Q: The target is the P27 family phage terminase small subunit from Peptostreptococcaceae: MNIGLKTAMIQDLNKLGYEVSNYDKKIIDTIVTLYQQIKDCDKELKKEGLLIEVDGKIKSNPRLDVKLKLLSTLKGYLAMFPLDIKTKMTILVENEIDEEVYGTDDTFADSLVLEM

The starting antibody Fv is: VH: QVQLQQSDAELVKPGASVKISCKASGYTFTNNDYHWAKQKPEQGLEWIGYINPYDGKIKYNEKFKGKATLTADKSSSTAYMQLNSLTSEDSAVYFCKRQYPPHWGQGTTLTVSS VL: DIQMTQSPASLSVSVGETVTITCRASENIGDNLAWYQQKQGKSPQLLVYAVTRLEDGVPSRFSGSGSGTQYSLKINSLQSEDFGSYYCQHLDEDYLTFGGGTRLEIK

The predicted pose of the binder on its target:
């Protein structure tokens, strides 16, 4: 579990005068777990791409759907806490799809140059 | 005001046991985890274990299993660490620490002497 | 078990100098690292949590950095009140590990 993120969330809540209960800590643990699961999805999507070939057809990578469901769930849990909007957006934005993975990949660009 | 007040220094003989207390105030005791650490003179910090007084979950550093016993009393908002079969190697300052956010007790000096 | 190797063990420096203390973990610990300051005869005090986040009231001359297995605490323009011992700390769900410490002494 990312204890650093857990600590940061609890510190932010304490600064607002919010005393974090054991129930809140369990919800925060879930947020931290979802964050890590989304990071793991991003790592694999970077390797696989947003589009994959199945039986000669180009299809959306199913892992993207899993990521989007995890992100939706993460948004729901974050809304339960009075964290400021900047903090919530930092957590959510860091889990958006990396355009570099699915756009102009330097490795792909280098391969094209070599073929010329 | 968040405070962790530890019990007074102890002078004990080898083979005895001691129970060090850590009384919390200024917040809800059961909403936190309580860690214990050992520090010999002019040496570093060594983690002993933690207790969660809400659900009673306890974890020990393997080095301290059998040496230390952690307990908590919700009614007095106090965490305890008992040290058994004391030797001169147990002479140290012992700290309790709240985890979220971190706050330390003042330390309890234990001297084990014949 | 995760081991934390902290260096240097001691350092003698003058007021106004810049100091860097390092901590190396035996495996990737991500953001699970904090820095503490301990003055002689006192309890440790939190300086930095989650690698880079300064605790309230800590002067901005302190900064944390690192990722993976390598982490650093930097003190810019050292002040006389900064002398003492410094510890990195890793915490996961099961274990807490301290680095061996760095004693920062006035030259």
């Amino acid at each position: 579990m990312n204890i650093g993120l857990k600590t940061a969330m609890i510190q932010d809540l304490n600064k607002l005068g919010y005393e974090v209960s054991n129930y809140d800590k369990k919800i925060i643990d879930t947020i931290v777990t979802l964050y890590q699961q989304i990071k793991d999805c991003d790592k694999e999507l970077k390797k696989e791409g947003l589009l994959i070939e199945v039986d000669g057809k180009i299809k959306s990578n199913p892992r993207l759907d899993v990521k989007l469901k995890l992100l939706s769930t993460l948004k729901g849990y974050l809304a339960m806490f009075p964290l400021d909007i900047k903090t919530k957006m930092t957590i959510l934005v860091e889990n958006e799809i990396d355009e570099e993975v699915y756009g102009t990949d330097d490795t792909f660009a280098d391969s094209l140059v070599l073929e010329m | 005001q968040v405070q962790l007040q530890q019990s007074d220094a102890e002078l004990v003989k080898p083979g005895a046991s001691v129970k060090i207390s850590c009384k919390a105030s200024g917040y809800t005791f059961t909403n936190n985890d309580y860690h214990w650490a050992k520090q010999k003179p002019e040496q570093g910090l060594e983690w002993i274990g933690y207790i969660n007084p809400y659900d009673g979950k306890i974890k020990y550093n393997e080095k301290f299993k059998g040496k230390a016993t952690l307990t908590a009393d919700k009614s007095s908002s106090t965490a305890y660490m008992q040290l058994n079969s004391l030797t001169s190697e147990d002479s140290a300052v012992y700290f309790c620490k709240r985890q979220y956010p971190p706050h330390w007790g003042q330390g309890t000096t234990l001297t084990v002497s014949s | 078990d995760i081991q934390m190797t902290q260096s240097p063990a001691s350092l003698s420096v003058s007021v106004g100098e810049t100091v860097t203390i390092t901590c190396r973990a035996s495996e990737n610990i991500g953001d699970n690292l904090a820095w503490y300051q301990q003055k002689q005869g006192k309890s440790p005090q939190l300086l930095v949590y989650a690698v880079t986040r300064l605790e309230d009231g800590v002067p901005s001359r302190f900064s944390g950095s690192g990722s993976g297995t390598q982490y650093s605490l930097k003190i810019n323009s050292l002040q006389s009140e900064d002398f003492g011992s410094y510890y990195c700390q890793h915490l996961d769900e099961d274990y807490l590990t301290f680095g061996g410490g760095t004693r920062l002494e006035i030259k």

A: Every structure and binding effect described here is computed, and none is measured.

Q: With each chain numbered sequentially, what does light-chain L91P do? Leu91 in CDR-L3 packs against target Ile3.

A: Predicted binding is essentially unchanged. Proline also rests on Ile3, so a compact nonpolar side chain seems sufficient. The starting design remains the template.

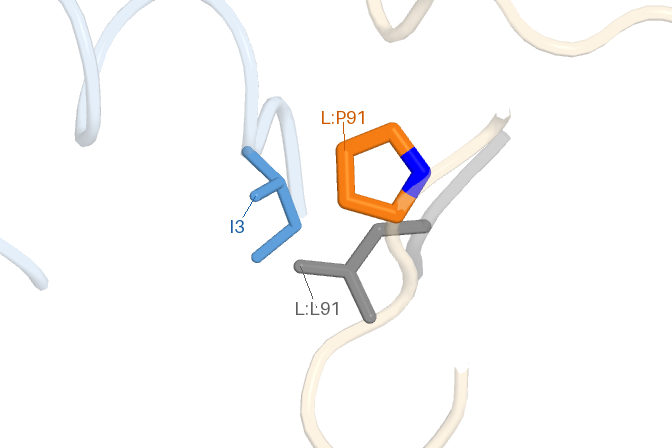
Light-chain L91P beside target Ile3, with the old side chain gray, the new one orange and target residues blue. Dashes in these pictures mark polar contacts in a single prediction; a bond that most other predictions lack is treated as absent in the text.

Q: What about heavy-chain Y54F, where the CDR-H2 tyrosine lies against target Asn22?

A: It makes no real difference in silico and is not kept. Phenylalanine covers Asn22 too, suggesting that the hydroxyl adds little.

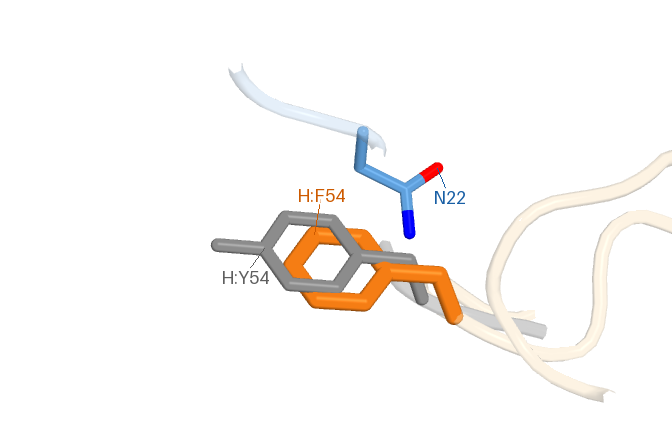
Heavy-chain Y54F beside target Asn22.

Q: Suppose Y54F comes with heavy-chain N32Y and light-chain V51A. Asn32 in CDR-H1 grazes target Lys25, and Val51 has no lasting contact.

A: This mutant is a poorer predicted binder. Tyr32 leans on target Glu19. Light-chain Asn32 trades its hydrogen bonds to the backbone of target Ile3 and Gly4 for one to Thr7, and light-chain Glu55 releases target Gln11. Since Y54F alone is neutral, suspicion falls on the other swaps or the combination.

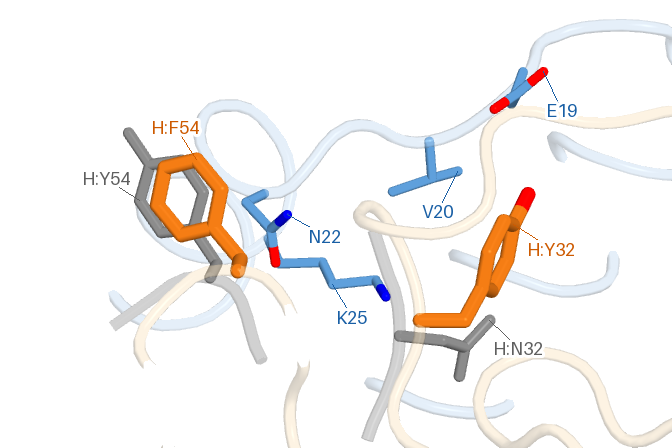
Heavy-chain Y54F and N32Y with target Glu19, Val20, Asn22 and Lys25.

Q: Heavy-chain Tyr100 in CDR-H3 sits against Lys6 and Ile10 of the target's first helix. How does Y100Q fare?

A: It is predicted to weaken binding. Glutamine touches target Thr7 and Ile10 but leaves Lys6, while light-chain contacts with target Ile3 and Gln11 lapse. A broad ring probably covers this helix face better than a slim polar chain.

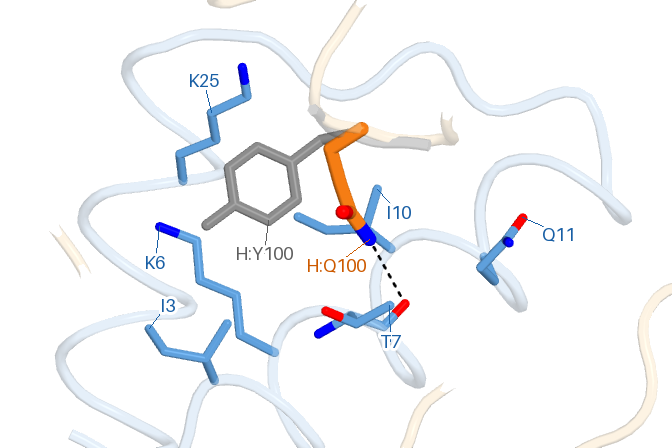
Heavy-chain Y100Q with target Lys6, Thr7, Ile10 and their neighbors.

Q: And light-chain N32R? This CDR-L1 asparagine hydrogen-bonds to the backbone of target Met1, Ile3 and Gly4, and packs against Asn2 and Ile3.

A: The mutant underperforms in silico. Arginine retains only packing on Ile3. Backbone groups are exposed where a helix begins, and a short amide likely meets them in a way that a long, charged side chain cannot.

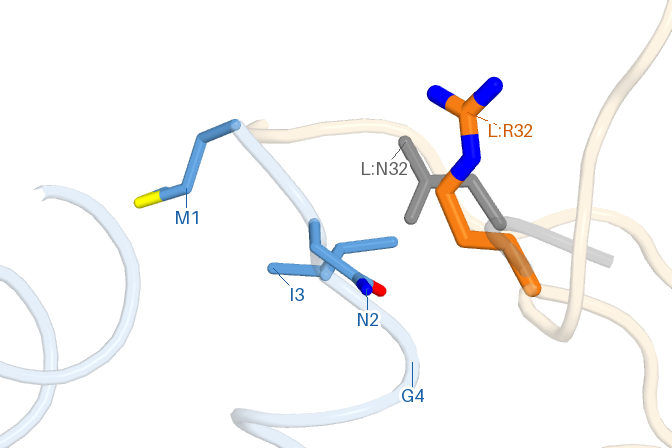
Light-chain N32R with target Met1, Asn2, Ile3 and Gly4.

Q: Take heavy-chain N31S with light-chain N32K and Y49R. Asn31 hydrogen-bonds to target Glu19, Asn22 and Lys25, Asn32 holds the helix start, and framework Tyr49 lies on target Ala8 and Gln11.

A: Predicted binding is greatly reduced, and no reliable pose emerges. Disturbing several anchors together may be too much, but the swaps cannot be judged separately.

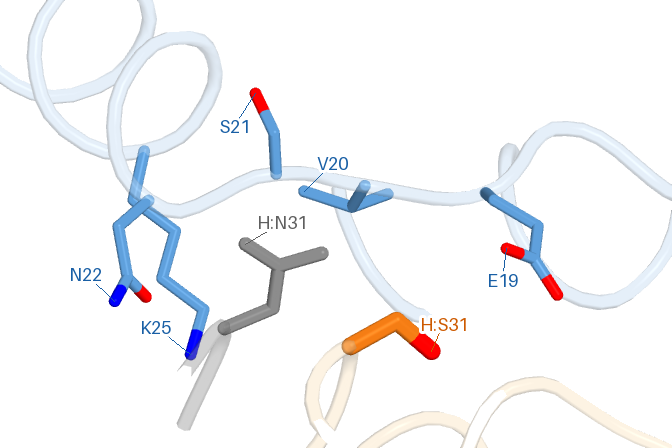
Heavy-chain N31S with target Glu19, Ser21, Asn22 and Lys25.

Q: What happens when light-chain Leu91, on target Ile3, takes the swap L91M?

A: Predicted binding stays about level, so leucine stays. Methionine only brushes Ile3, which suggests that close packing here is not critical.

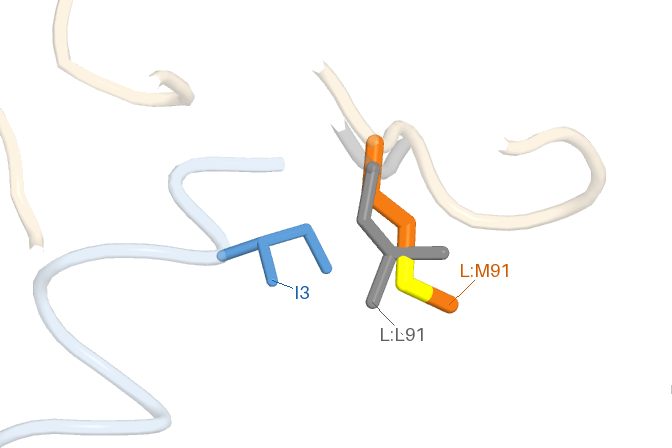
Light-chain L91M beside target Ile3.

Q: Consider heavy-chain Y27L, Y54D and P102F together. Tyr27 in CDR-H1 skims target Glu19, Tyr54 covers Asn22, and Pro102 in CDR-H3 makes no steady contact.

A: This mutant is expected to be a stronger binder and becomes the template. Leu27 packs against Glu19, and Asp54 hydrogen-bonds to Asn22. Phe102 lies on target Thr7 while its backbone bonds to Gln11, and light-chain Glu93 gains a salt bridge with target Lys6. Covering more of the helix with a ring could help, though no single swap can take the credit.

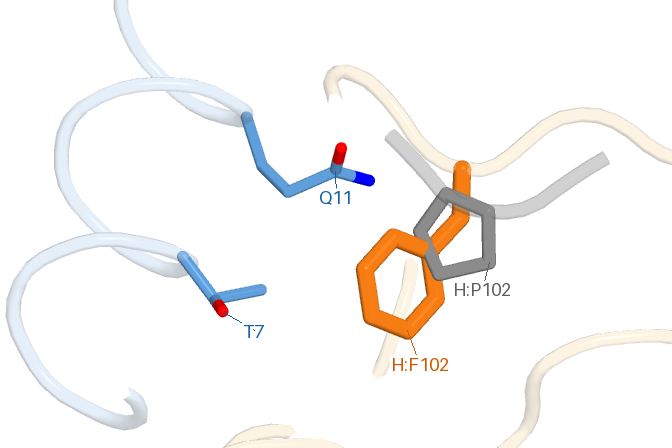
Heavy-chain P102F with target Thr7 and Gln11.

Q: In that template, heavy-chain Pro101 touches target Asn14. What comes of P101I?

A: Predicted binding is improved, and the swap joins the template. Isoleucine still meets Asn14, while neighboring Phe102 exchanges its backbone bond to target Gln11 for packing against it. Light-chain Asp31 loses its bond to target Asn2. Removing proline's constraint may let CDR-H3 settle better, although the contacts alone don't explain the gain.

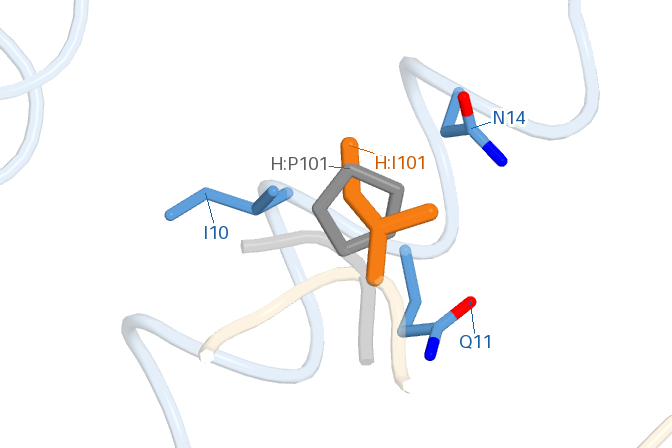
Heavy-chain P101I with target Ile10, Gln11 and Asn14.

Q: How about heavy-chain N32E and F102L with light-chain N32L? The old residues respectively graze target Lys25, cover Thr7 and Gln11, and bond to the backbone of Ile3 and Gly4.

A: The result is a far poorer predicted binder, without a trustworthy pose. Leucine cannot make the light-chain asparagine's side-chain hydrogen bonds, which is one plausible cause among the three swaps.

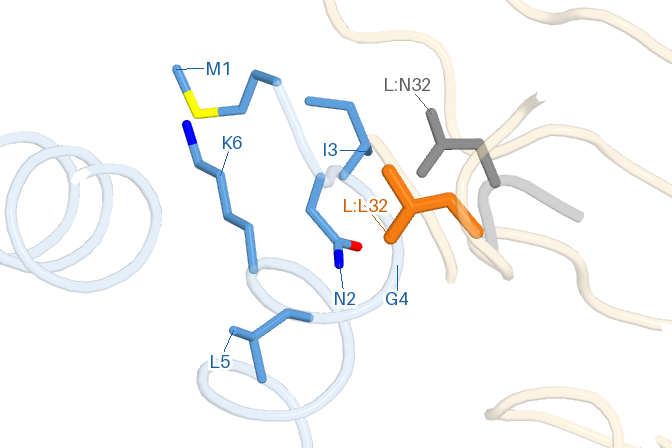
Light-chain N32L laid onto the template's pose, with target Met1 through Lys6.

Q: Now take heavy-chain N32D and Y100R with light-chain Y49I. Asn32 is at the edge of target Lys25, and Tyr100 spans Lys6, Thr7 and Ile10. Tyr49 covers target Ala8 and Gln11 and hydrogen-bonds to Lys15.

A: Together they are predicted to weaken binding severely. Asp32 forms a salt bridge with Lys25, but Arg100 brings positive charge close to Lys6, and Ile49 reaches only Thr7 and Ala8. Repulsion and the loss of both tyrosines may outweigh the new ion pair.

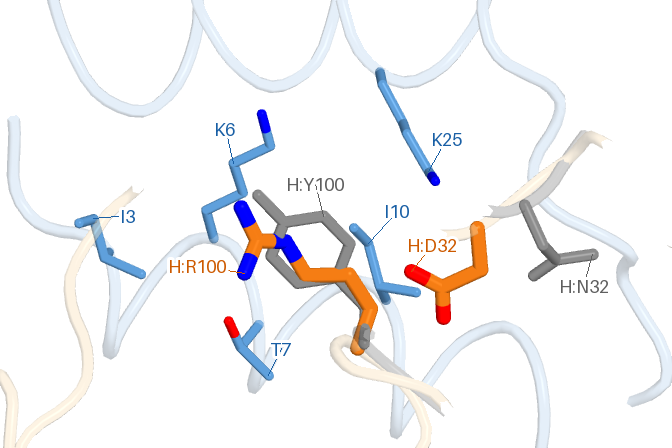
Heavy-chain Y100R and N32D with target Lys6, Thr7, Ile10 and Lys25.

Q: What of heavy-chain Y100V with light-chain A50P and L91H? Tyr100 spans that same patch, Ala50 in CDR-L2 sits on target Gly4, and Leu91 meets Ile3.

A: The mutant underperforms by a wide margin in silico. The pose shifts, neither Val100 nor Pro50 holds the target, and His91 hydrogen-bonds to target Thr7. Light-chain Tyr49 slips off target Ala8 and Gln11. The swaps seem jointly to unseat the helix.

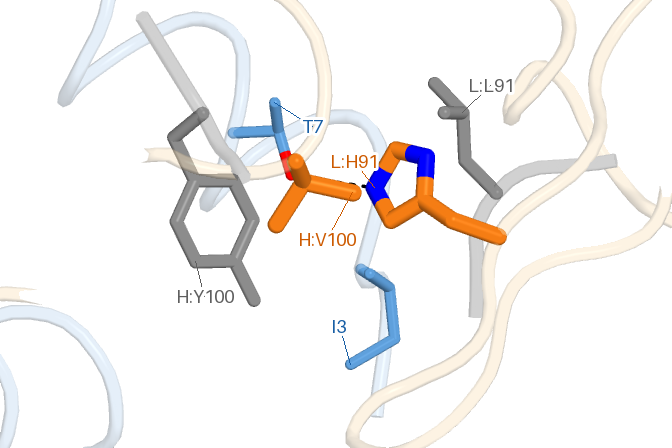
Heavy-chain Y100V and light-chain L91H with target Ile3 and Thr7, the old binder laid onto the new pose.

Q: And heavy-chain N31T with light-chain Y49F and L91F? Asn31 engages target Glu19, Ser21 and Lys25, Tyr49 engages Ala8, Gln11 and Lys15, and Leu91 touches Ile3.

A: It is expected to be a weaker binder. Thr31 keeps only its backbone bond to Lys25, and Phe49 lacks the hydroxyl to bond with Lys15. Both phenylalanines pack against the helix, but that apparently does not repay the lost polar contacts. Individual effects remain unresolved.

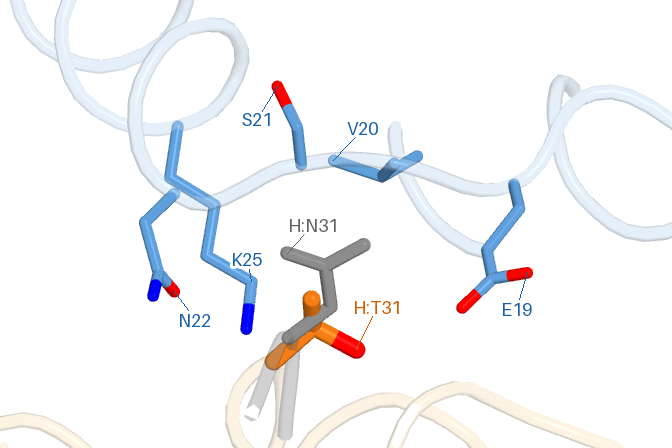
Heavy-chain N31T with target Glu19, Ser21, Asn22 and Lys25.

Q: Light-chain Asp31 in CDR-L1 now only skirts target Asn2 and Gly4. Does D31H matter?

A: Predicted binding hardly moves, and the template stands. Histidine is equally peripheral. Heavy-chain Ile101 loses contact with target Asn14, at no evident cost.

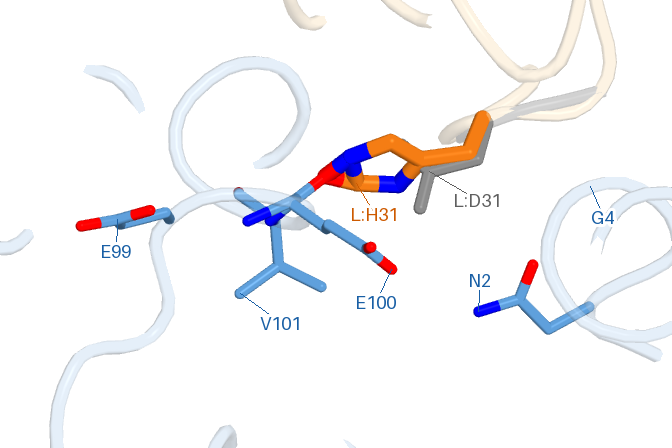
Light-chain D31H near target Asn2 and Gly4, the old binder laid onto the new pose.

Q: Heavy-chain Asp54 hydrogen-bonds to target Asn22. What does D54G do?

A: The mutant performs about equally in silico and is not adopted. Glycine scarcely reaches Asn22, but heavy-chain Asn52 picks up a hydrogen bond to it and may compensate. The aspartate looks dispensable.

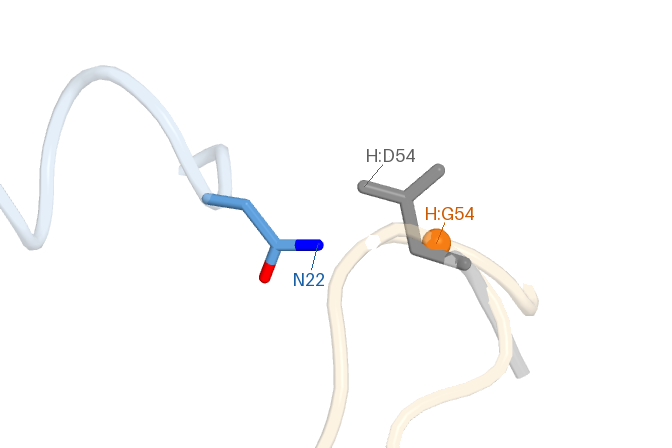
Heavy-chain D54G beside target Asn22.

Q: What about heavy-chain N32Q alone, given how lightly Asn32 touches target Lys25?

A: Predicted binding is reduced. Glutamine touches Lys25 just as lightly, and heavy-chain Ile101 leaves target Asn14. That also happens with light-chain D31H, so the contacts offer no clear explanation.

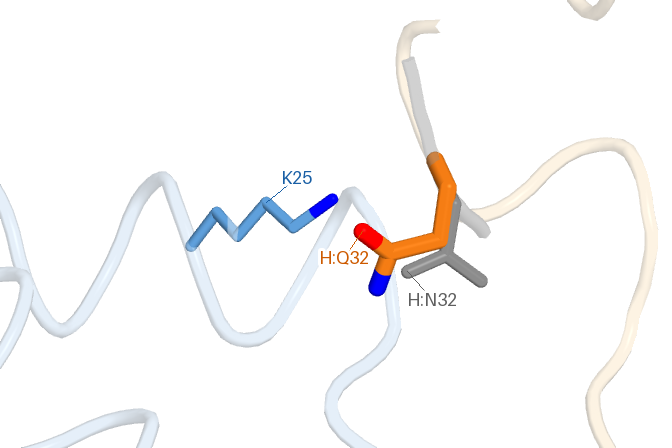
Heavy-chain N32Q beside target Lys25.

Q: And heavy-chain N32Y alone, at that same spot by target Lys25?

A: It is a poorer predicted binder. Tyr32 packs against Lys25, and heavy-chain Tyr100 gains contacts with target Lys6 and Lys25. However, heavy-chain Ile101 leaves target Asn14, and light-chain Tyr49 releases Gln11 and Lys15. Asparagine may suit the local loop arrangement in a way its replacements do not.

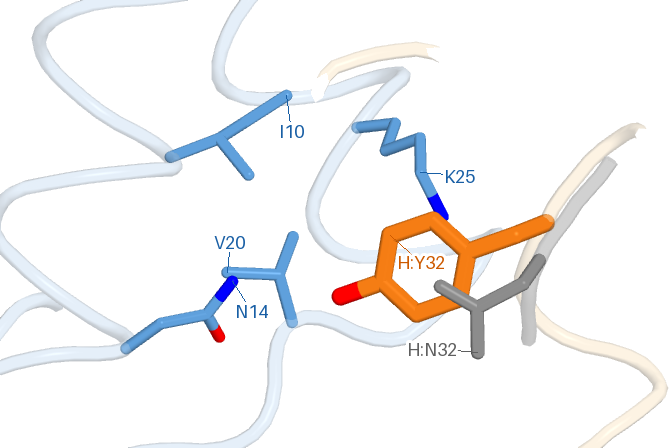
Heavy-chain N32Y with target Ile10, Asn14, Val20 and Lys25.

Q: Heavy-chain Thr28 in CDR-H1 bonds to target Glu19 through both backbone and side chain. How does T28N do?

A: Predicted binding is much the same, so threonine stays. Asn28 keeps the backbone bond, and heavy-chain Tyr100 gains a bond to target Lys6. The side-chain bond to Glu19 appears expendable.

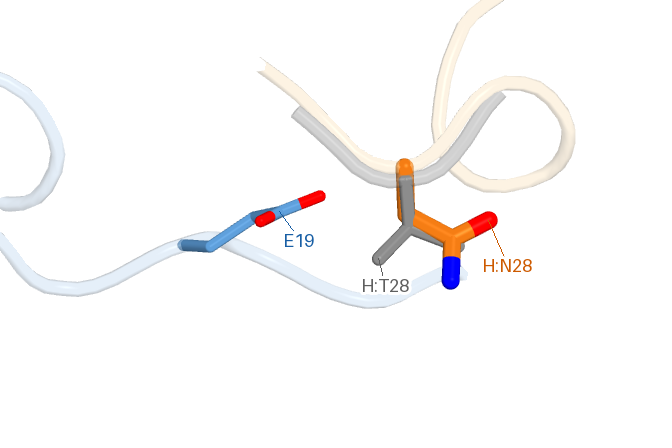
Heavy-chain T28N beside target Glu19.

Q: Which design is best overall?

A: The template carrying heavy-chain Y27L, Y54D, P101I and P102F is a far better predicted binder than the start, with moderate confidence in its modelled interface. Its sequence is: VH: QVQLQQSDAELVKPGASVKISCKASGLTFTNNDYHWAKQKPEQGLEWIGYINPDDGKIKYNEKFKGKATLTADKSSSTAYMQLNSLTSEDSAVYFCKRQYIFHWGQGTTLTVSS VL: DIQMTQSPASLSVSVGETVTITCRASENIGDNLAWYQQKQGKSPQLLVYAVTRLEDGVPSRFSGSGSGTQYSLKINSLQSEDFGSYYCQHLDEDYLTFGGGTRLEIK

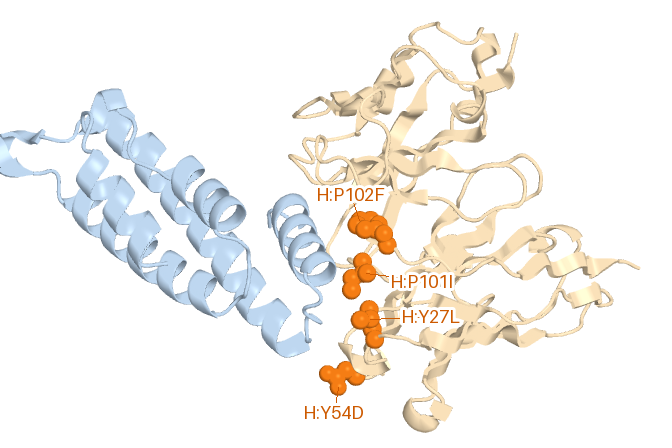
The final complex, with the target pale blue, the binder pale orange and side chains that differ from the start as orange spheres.

Q: What does this target want from a binder?

A: The predictions favor broad coverage of its first helix by CDR-H3: tyrosine at heavy-chain 100 across target Lys6, Thr7 and Ile10, and isoleucine over proline at 101. Phenylalanine at 102 covers target Thr7 and Gln11, though its benefit is not isolated.

On the light chain, they favor the short amide of Asn32 against the target backbone at Ile3 and Gly4. The best design also keeps small Ala50 against target Gly4, Tyr49 along Ala8 and Gln11, and acidic Glu55 and Asp56 paired with Lys15. The target stretch from Glu19 to Lys25 is held largely by hydrogen bonds from heavy-chain Thr28, Thr30 and Asn31.

Heavy-chain 28 and 54 and light-chain 31 tolerate the swaps tried, and light-chain 91 accepts modest nonpolar residues. The predictions argue against replacing Asn32 on either chain or giving up the ring of heavy-chain Tyr100. More tentatively, they discourage positive charge beside target Lys6 and sacrificing established hydrogen bonds for extra packing.